# Notebook: nanobody substitutions against a DUF1642 domain-containing protein

The target was a DUF1642 domain-containing protein from *Lactiplantibacillus plantarum*; the sequence used may be one domain of it. The binder was a nanobody of 113 residues, numbered sequentially along the chain rather than by an antibody scheme. Structures and outcomes alike were computed, and no experiment stands behind either.

Target sequence: MKVCNREPLESEQFNSSEEQAKKLGIIRYRGHWYFPTSSGDQEVLNGDWIVNKSNSGTCIMTDEEFQQQYAGLPVIPKAVADWIERGKSEYIDLDTALMLIIAARADAPEVTGPSKLIWSTHIADIAIAWSIGYQVEVDK

Starting binder sequence: QVQLQESGGGLVQPGGSLRLSCAASGTFSRFLYMGWYRQAPGKERELVASILLGDFEDYAESVEGRFTISRDNVKNTLYLQMNSLKPEDTAMYYCRDWFDNSWGQGTQVTVSS

Here is the predicted structure of the unmutated complex.
Amino acid sequence: MKVCNREPLESEQFNSSEEQAKKLGIIRYRGHWYFPTSSGDQEVLNGDWIVNKSNSGTCIMTDEEFQQQYAGLPVIPKAVADWIERGKSEYIDLDTALMLIIAARADAPEVTGPSKLIWSTHIADIAIAWSIGYQVEVDK
Amino acid sequence: QVQLQESGGGLVQPGGSLRLSCAASGTFSRFLYMGWYRQAPGKERELVASILLGDFEDYAESVEGRFTISRDNVKNTLYLQMNSLKPEDTAMYYCRDWFDNSWGQGTQVTVSS
């Protein structure tokens, strides 16, 4: 049984290319693709998702499983995810977190830095990400 | 209300450095959103740097790469390390606790040869 919780994650959908397989450590054997694990090789089909979690390692899931588990969750930049986790580690509630974003937007439209990504992200996405979960945007 | 006291200003030559301090006292504050502002003669007060949740720093373009904001929660103190100072950095510098809407009295920074 594949069990992937809703912690911060990076995900990528497998396209069966040699370049992507090499990047992800996916090997080819007798015409099939496999992701090596300590408990054995796990077959990866075209359209499957490779889901990396910060604390839980890599999970392979079908597109249907991915959509059922993560459909409707916002895709946010890593800086926004880091900010959310920092606020939670400080025991900040959602109301305070949203007020901080609003204050930063009102105070600092001309500043540079990681907070710009935070206050330029839609408030509704931050509220959902804070309360329920999120996906982390994959950098190019 | 949080009471804020700035210190560390002074006269410095171009290219020099100063470290400003903002000590907080009074009603407990978590320092969730604090910042440094400056006001040059005849100009409006402007944001220089801010720090959100003690970790997320923002800087005005004019000071980015030269100034560093930081916070010490044990000492209840906000800092501004100012390097490579220029004459246009000359201003009265204020710290602010945004949620408490508290301002310090200011510390003068003068950059001149």

The site combined helices with neighbouring loops. Its nonpolar surface included the target's Trp83, Ile92, Leu100, Ala103, Ala104, Val111, Ile118 and Trp119. Charge came from Arg86, Glu90 and Asp107, and Thr112 and Ser115 offered polar groups.

In the starting model, the binder's CDR2 covered much of this surface. Leu52, Leu53 and Phe56 met Trp83, Asp55 formed a salt bridge with Arg86, and Asp58 hydrogen-bonded to Ser115. From CDR1, Leu32 reached Ile92 and Leu100, while Tyr33 bonded to Asp107. In CDR3, Arg96 paired with Asp107, and Trp98 and Phe99 added nonpolar contact. Each design below was compared with the parent sequence, meaning the best binder up to that point.

## 1. Phe56Tyr with Asp58Tyr

Design 1 carried two CDR2 substitutions, Phe56Tyr and Asp58Tyr, and the predicted effect was neutral. Phe56 had touched the target's Trp83, Arg86 and Ile118; Tyr56 kept Trp83 and Ile118 but not Arg86. Asp58 had bonded to Ser115 and lain against Val111. Tyr58 gave up those bonds and touched Ala108 and Val111 instead. A backbone pairing between the binder's Tyr59 and Thr112 also disappeared. Added nonpolar contact may have offset the lost polar bonds, though the two changes were not separated. The parent sequence stayed as it was.

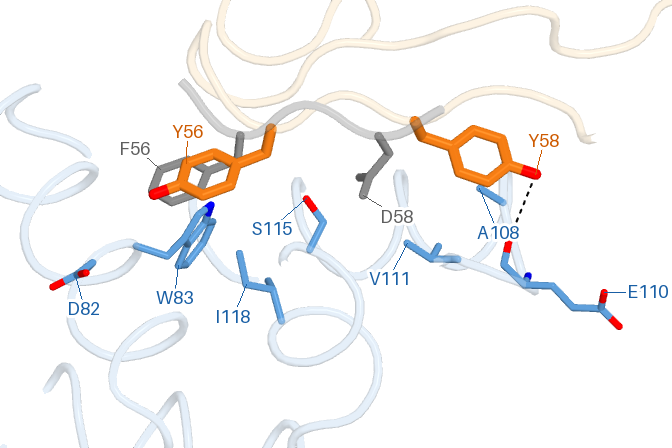
Design 1, Phe56Tyr and Asp58Tyr, near target residues including Trp83, Val111, Ser115 and Ile118; old side chains are gray, new ones orange and the target's residues blue. The close-ups each come from a single predicted structure, whose polar contacts are dashed; a bond that most other predictions lack is treated as absent in the text.

## 2. Leu32Met

Design 2 tested Leu32Met in CDR1. The predicted effect was again neutral. Leu32 had rested against the target's Ile92 and Leu100; Met32 held Leu100 and exchanged Ile92 for Thr96. Nearby, Arg30 lost its bond to the backbone of Glu90, and Tyr33 lost its bond to Asp107. Both side chains are nonpolar and similar in size, which may be why little changed overall. The substitution was not carried forward.

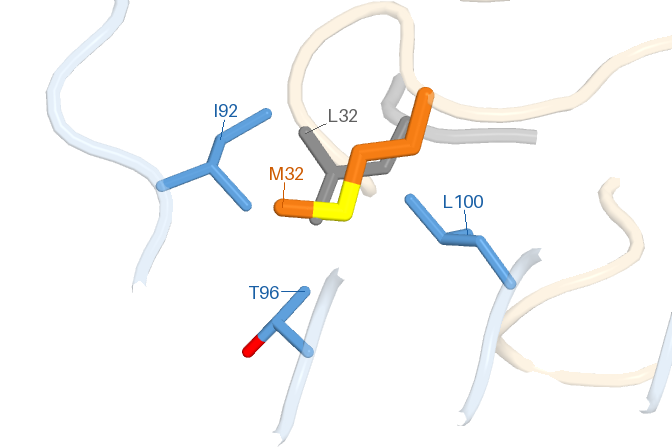
Design 2, Leu32Met, with the target's Ile92, Thr96 and Leu100.

## 3. Phe28Gly

Design 3 replaced a CDR1 aromatic with glycine, Phe28Gly, for a neutral predicted effect. Neither Phe28 nor Gly28 held a steady contact with the target. Elsewhere, the binder's Asp58 gained a bond to the backbone of Gly113, and Trp98 came against Asp107. The likely reason for the small effect was simply that position 28 lay outside the working interface. The parent sequence was retained.

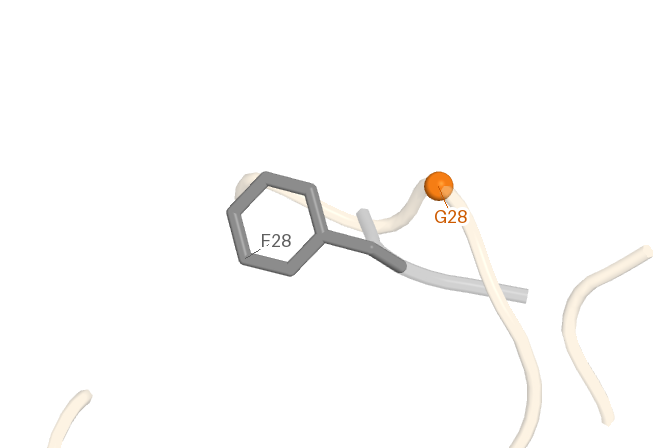
Design 3, Phe28Gly, with the old binder laid onto the new pose and no target residue close enough to be drawn.

## 4. Asp55Asn with Asp58Gly

Design 4 removed two negative charges from CDR2 through Asp55Asn and Asp58Gly. Overall, the predicted effect was neutral. Asp55 had formed a salt bridge with the target's Arg86, whereas Asn55 made only slight contact there. Gly58 likewise lost Asp58's bonds to Ser115 and its firm contact with Val111. In partial exchange, the backbones of the binder's Phe56 and Glu57 bonded to Ser115. Those new backbone bonds may have compensated for the missing side-chain ones. Neither substitution was kept.

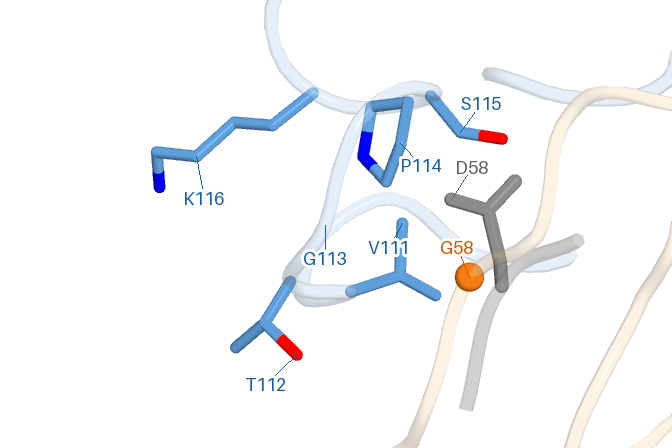
Design 4, showing Asp58Gly near target residues including Val111, Thr112 and Ser115.

## 5. Asp55Gly

Design 5 took position 55 alone, with Asp55Gly, and the predicted effect was neutral. The salt bridge to the target's Arg86 was lost, leaving Gly55 with only marginal contact. The binder's Trp98 gained contact with Asp107. Arg86 may be exposed enough to water that pairing with it earned little, but the contacts cannot confirm this. Asp55 remained in the parent sequence.

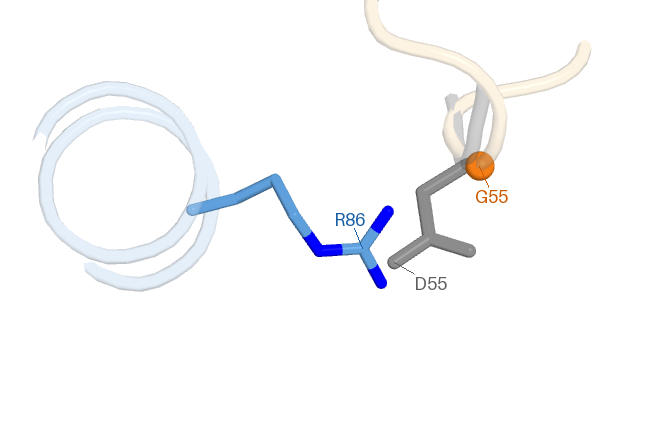
Design 5, Asp55Gly, with the target's Arg86.

## 6. Asp58Phe

Design 6 placed an aromatic ring in CDR2 with Asp58Phe. The predicted effect was positive. Asp58 had bonded to the target's Ser115 while touching Val111. Phe58 surrendered the hydrogen bonds but lay against Val111, Ser115 and Trp119. The binder's Phe56 also gained Ser115, while Leu52 lost Leu100. A large nonpolar side chain probably suited the surface around Val111 and Trp119 better than a charged one. Phe58 was carried forward into a new parent sequence.

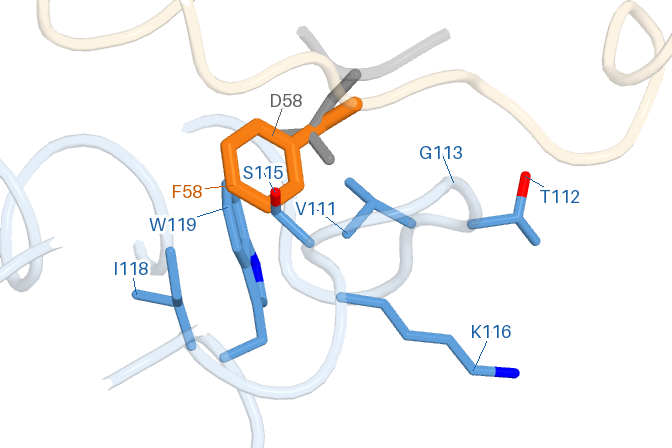
Design 6, Asp58Phe, near target residues including Val111, Ser115 and Trp119.

## 7. Tyr33Phe with Phe58Tyr

Design 7 removed one hydroxyl and added another: Tyr33Phe in CDR1 and Phe58Tyr in CDR2. The predicted effect was neutral. Tyr33 had bonded to the target's Asp107; Phe33 lost that bond but touched Leu100, Ala103 and Ala104. Tyr58 kept Val111 and Trp119, gained Ala104 and Ala108, and let go of Ser115. Both positions stayed aromatic, which may account for the even result. The parent sequence kept Tyr33 and Phe58.

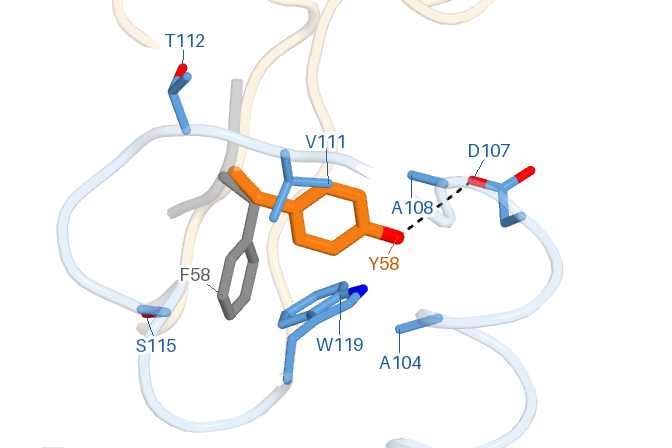
Design 7, showing Phe58Tyr near target residues including Ala104, Ala108, Val111 and Trp119.

## 8. Leu52Thr with Phe56Val

Design 8 trimmed two CDR2 side chains, Leu52Thr and Phe56Val, and the predicted effect was negative. In the parent sequence, Leu52 touched the target's Trp83, Ala104 and Trp119, while Phe56 reached Asp82, Trp83, Arg86, Ser115 and Ile118. For the new pair, the prediction did not settle on a reliable placement, so there were no trustworthy new contacts to compare. The result therefore could not be assigned to either position. Both substitutions were dropped.

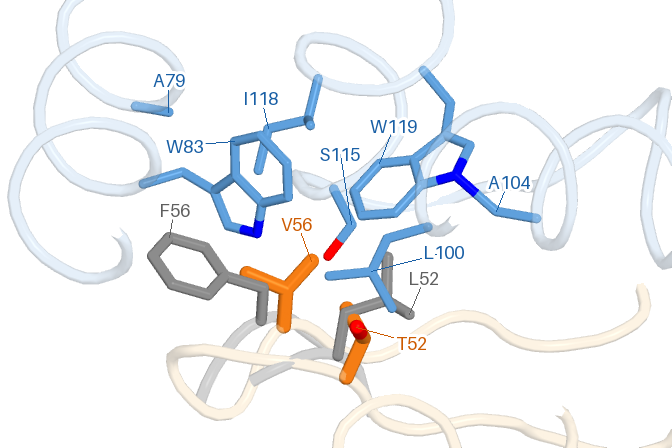
Design 8, Phe56Val and Leu52Thr, near target residues including Trp83, Ala104, Ile118 and Trp119.

## 9. Leu32Met, with Phe58 in place

Design 9 repeated Leu32Met, now beside Phe58. As before, the predicted effect was neutral. Leu32 touched only the target's Leu100 in this parent sequence; Met32 touched Ile92, Thr96 and Leu100. The extra contacts brought no clear gain, perhaps because one nonpolar side chain had merely replaced another. Leu32 stayed.

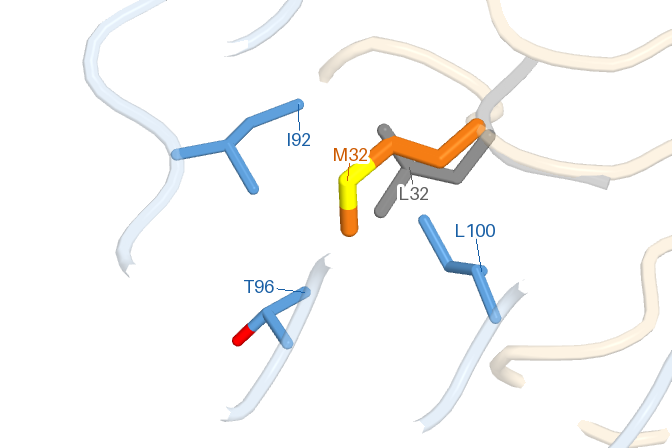
Design 9, Leu32Met, with the target's Ile92, Thr96 and Leu100.

## 10. Leu53Phe with Glu57Thr

Design 10 combined Leu53Phe and Glu57Thr in CDR2, and here the predicted effect was positive. Leu53 had met the target's Trp83, Arg86 and Ile92. Phe53 left Arg86, kept the other two, and added Gly87, Ala97 and Leu100, with a bond from its backbone to Trp83. Glu57 had only grazed the loop from Thr112 to Ser115; at Thr57, the backbone bonded to Ser115. The larger aromatic ring may have filled this nonpolar area better, but the pair was not tested apart. Both substitutions entered the parent sequence.

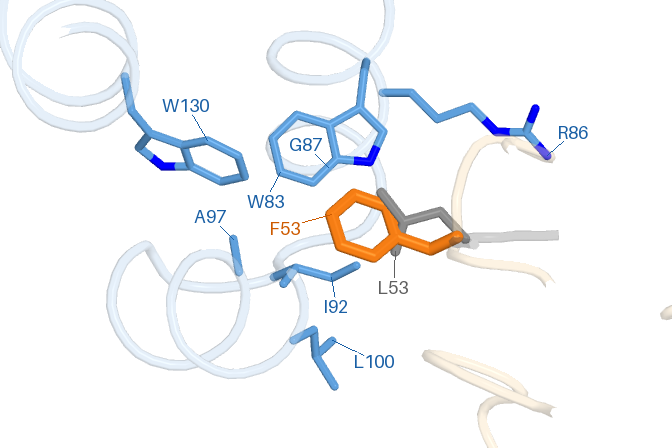
Design 10, showing Leu53Phe near target residues including Trp83, Gly87, Ile92, Ala97 and Leu100.

## 11. Leu52Phe

Design 11 enlarged the neighbouring CDR2 residue with Leu52Phe. The predicted effect was negative. Leu52 touched the target's Trp83 and Leu100; Phe52 kept both and added Ile101, Ala104 and Trp119. The binder's Phe53, meanwhile, lost Ala97. More contact did not mean a better prediction, and the contact list does not explain why. The greater bulk may have crowded the site. Leu52 was retained.

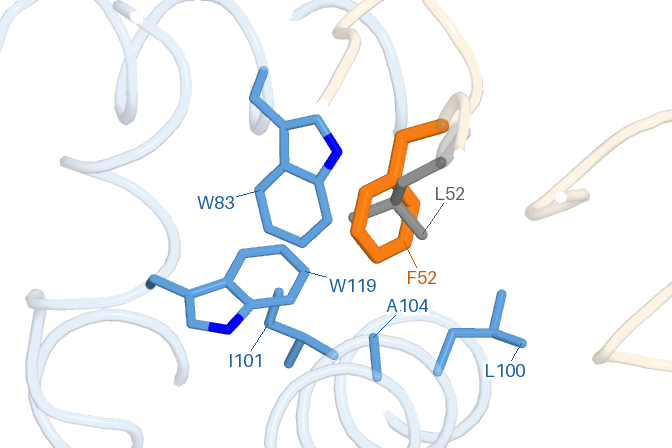
Design 11, Leu52Phe, with the target's Trp83, Leu100, Ile101, Ala104 and Trp119.

## 12. Thr57Ile with Phe58Glu

Design 12 paired Thr57Ile with Phe58Glu, and the predicted effect was negative. Ile57 no longer had the backbone bond to the target's Ser115. Glu58 gained hydrogen bonds to Ser115 and to the backbone of Gly113, but lost Phe58's contact with Ala104 and Trp119. The binder's Arg96 also regained its salt bridge with Asp107, without rescuing the outcome. A charged side chain was probably a poor replacement for an aromatic one on this largely nonpolar patch, although Thr57Ile may have contributed. The parent sequence was unchanged.

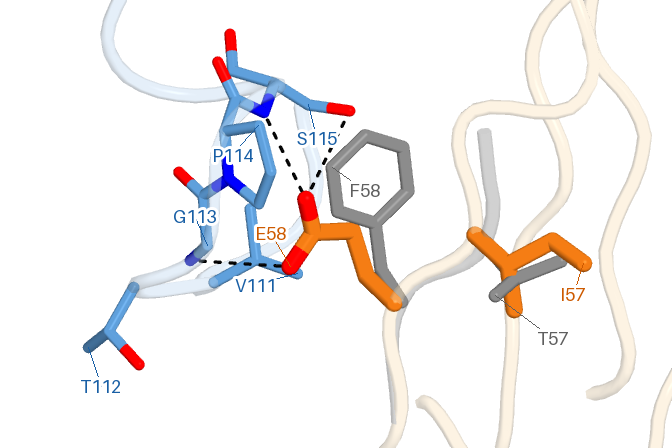
Design 12, Phe58Glu and Thr57Ile, with the old binder laid onto the new pose near target residues including Val111, Gly113 and Ser115.

## 13. Leu32Ile

Design 13 made a subtle CDR1 change, Leu32Ile, yet the predicted effect was negative. Leu32 and Ile32 touched the same target residues, Ile92 and Leu100. Elsewhere, the binder's Arg96 gained a salt bridge with Asp107, while Glu64 lost its bond to Thr112. These contacts do not account clearly for the drop; the branched shape of isoleucine may have fitted less well. Leu32 was kept.

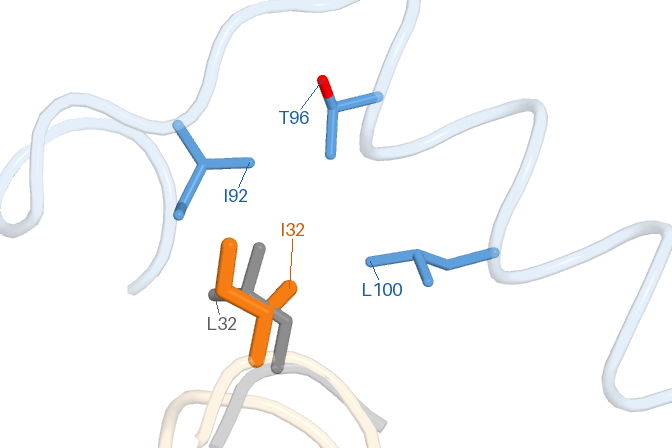
Design 13, Leu32Ile, with the target's Ile92, Thr96 and Leu100.

## 14. Phe53Leu with Phe58Asp

Design 14 returned two CDR2 positions to their starting residues, Phe53Leu and Phe58Asp. The predicted effect was strongly negative. Leu53 lost the backbone bond to the target's Trp83 and the contacts with Gly87, Ala97 and Leu100, though it recovered Arg86. Asp58 bonded to Ser115 and still met Val111 and Trp119, but left Ala104. Loss of two nonpolar aromatic rings was the likeliest cause, with the share of each unknown. Both phenylalanines remained in the parent sequence.

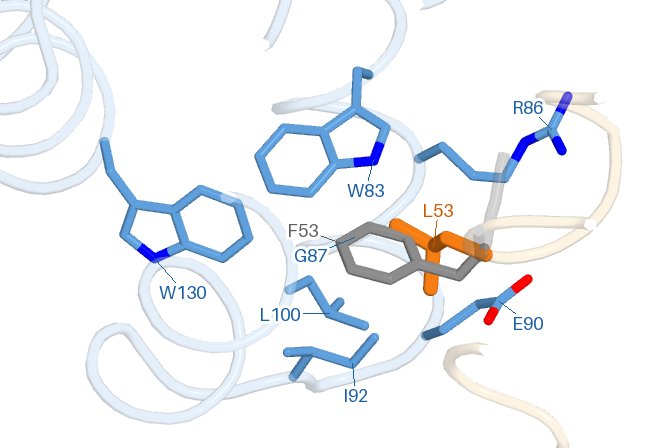
Design 14, showing Phe53Leu near target residues including Trp83, Gly87, Ile92, Leu100 and Trp130.

## 15. Phe58Leu

Design 15 isolated position 58 with Phe58Leu, and the predicted effect was negative. Leu58 kept the target's Ala104 and Val111 but no longer reached Ser115 or Trp119. The binder's Phe53 gained Trp130, which did not make up the difference. Leucine is nonpolar but smaller and not aromatic, so the ring itself probably mattered here. Phe58 stayed.

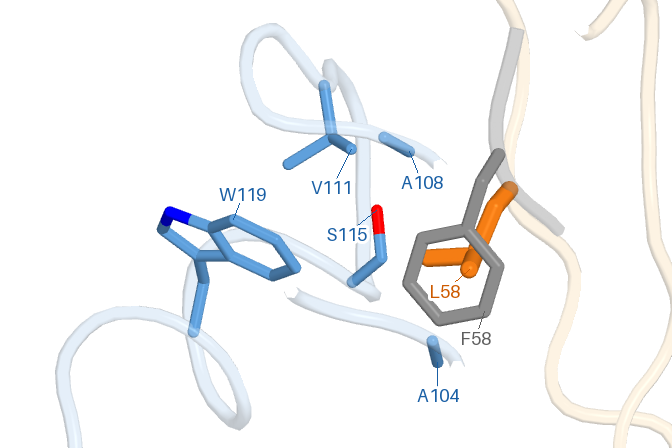
Design 15, Phe58Leu, with the target's Ala104, Ala108, Val111, Ser115 and Trp119.

## 16. Phe56Ala

Design 16 cut a CDR2 side chain down to a methyl group with Phe56Ala. The predicted effect was positive. Phe56 had touched the target's Ala79, Trp83, Ser115 and Ile118; Ala56 made only faint contact with the last three. Around it, the binder's Phe53 gained Trp130, the backbone of Gly54 bonded to Glu90, and Arg71 formed a salt bridge with Glu90. The smaller residue may have let its neighbours settle more favourably. Ala56 was carried forward.

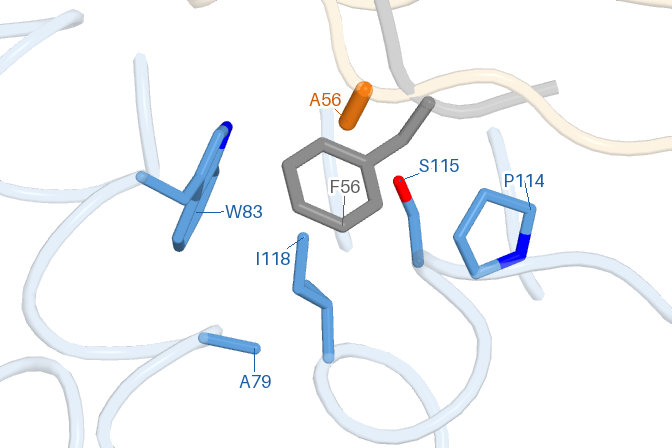
Design 16, Phe56Ala, with the target's Ala79, Trp83, Pro114, Ser115 and Ile118.

## 17. Phe31Leu with Leu32Met

Design 17 changed adjacent CDR1 residues, Phe31Leu and Leu32Met, and the predicted effect was positive. Position 31 had no steady target contact before or after. Leu32 had touched the target's Leu100; Met32 also reached Ile92 and Thr96. The binder's Arg30 gained a bond to the backbone of Tyr91, Tyr33 gained Ala103, and Trp98 gained Met99. Leu32Met had been neutral alone in two earlier parent sequences, so the gain may have depended on the pairing or the newer background. Both substitutions were adopted.

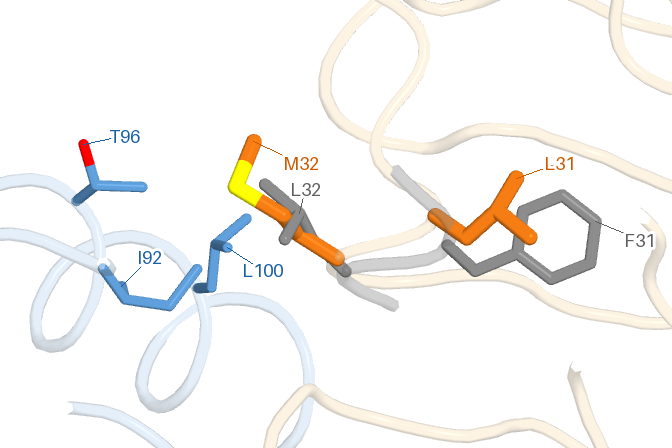
Design 17, Leu32Met and Phe31Leu, with the target's Ile92, Thr96 and Leu100.

## 18. Gly54Asn

Design 18 gave a CDR2 glycine a side chain, Gly54Asn, and the predicted effect was strongly negative. The backbone of Gly54 had bonded to the target's Arg86 and Glu90. Asn54 kept no steady contact, and the whole binder adopted a different pose. The added side chain may have been too large for this tight spot. Gly54 was retained.

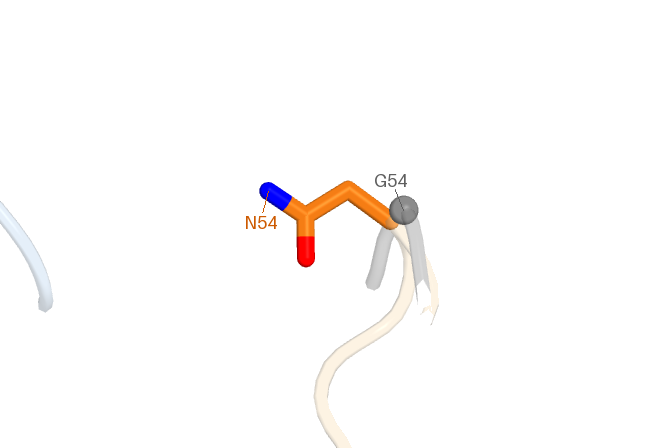
Design 18, Gly54Asn, with the old binder laid onto the new pose and no target residue close enough to be drawn.

## Final sequence

The best design overall was the one reached with Phe31Leu and Leu32Met. It also carried Leu53Phe, Phe56Ala, Glu57Thr and Asp58Phe, and its predicted gain over the starting binder was large.

Final binder sequence: QVQLQESGGGLVQPGGSLRLSCAASGTFSRLMYMGWYRQAPGKERELVASILFGDATFYAESVEGRFTISRDNVKNTLYLQMNSLKPEDTAMYYCRDWFDNSWGQGTQVTVSS

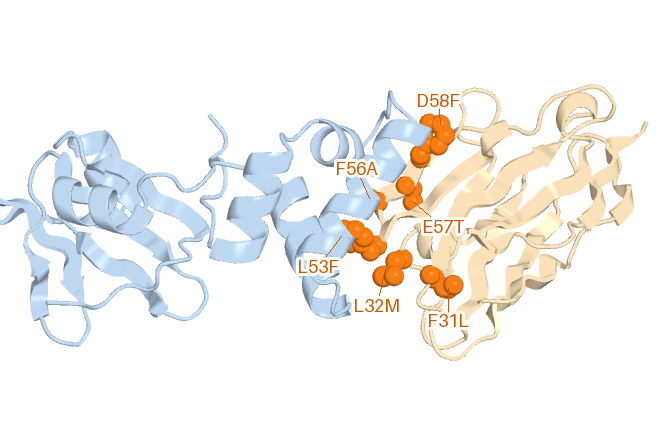
The whole final complex, with the target pale blue, the binder pale orange and the side chains that differ from the start shown as orange spheres.

## What this target wants from a binder

The predictions favor a CDR2 that presents nonpolar side chains of chosen sizes. Position 58 wants an aromatic ring near the target's Val111: phenylalanine beat aspartate and leucine in single tests, and tyrosine came out even with phenylalanine when paired with Tyr33Phe. Position 53 appears to favor phenylalanine against Trp83, Ile92 and Leu100, though it was always tested with another change. At position 52, leucine is the safer choice: phenylalanine fared worse alone, as did threonine in a pair.

Bulk is not welcome everywhere. Alanine did better than phenylalanine at position 56, and glycine should stay at 54, where its backbone meets Arg86 and Glu90. Threonine at 57 came with a backbone bond to Ser115, but its own value was never isolated.

In CDR1, position 32 accepts leucine or methionine, while isoleucine is best avoided. Position 33 suits an aromatic residue, with no clear preference for tyrosine's bond to Asp107. Position 28 seems free to vary. The salt bridge from Asp55 to Arg86 looked dispensable in the starting background.

The broader lesson is to judge polar bonds by their setting. On this surface, the predictions favor well-sized nonpolar contact in CDR2 over extra charge, and they do not reward contact count alone.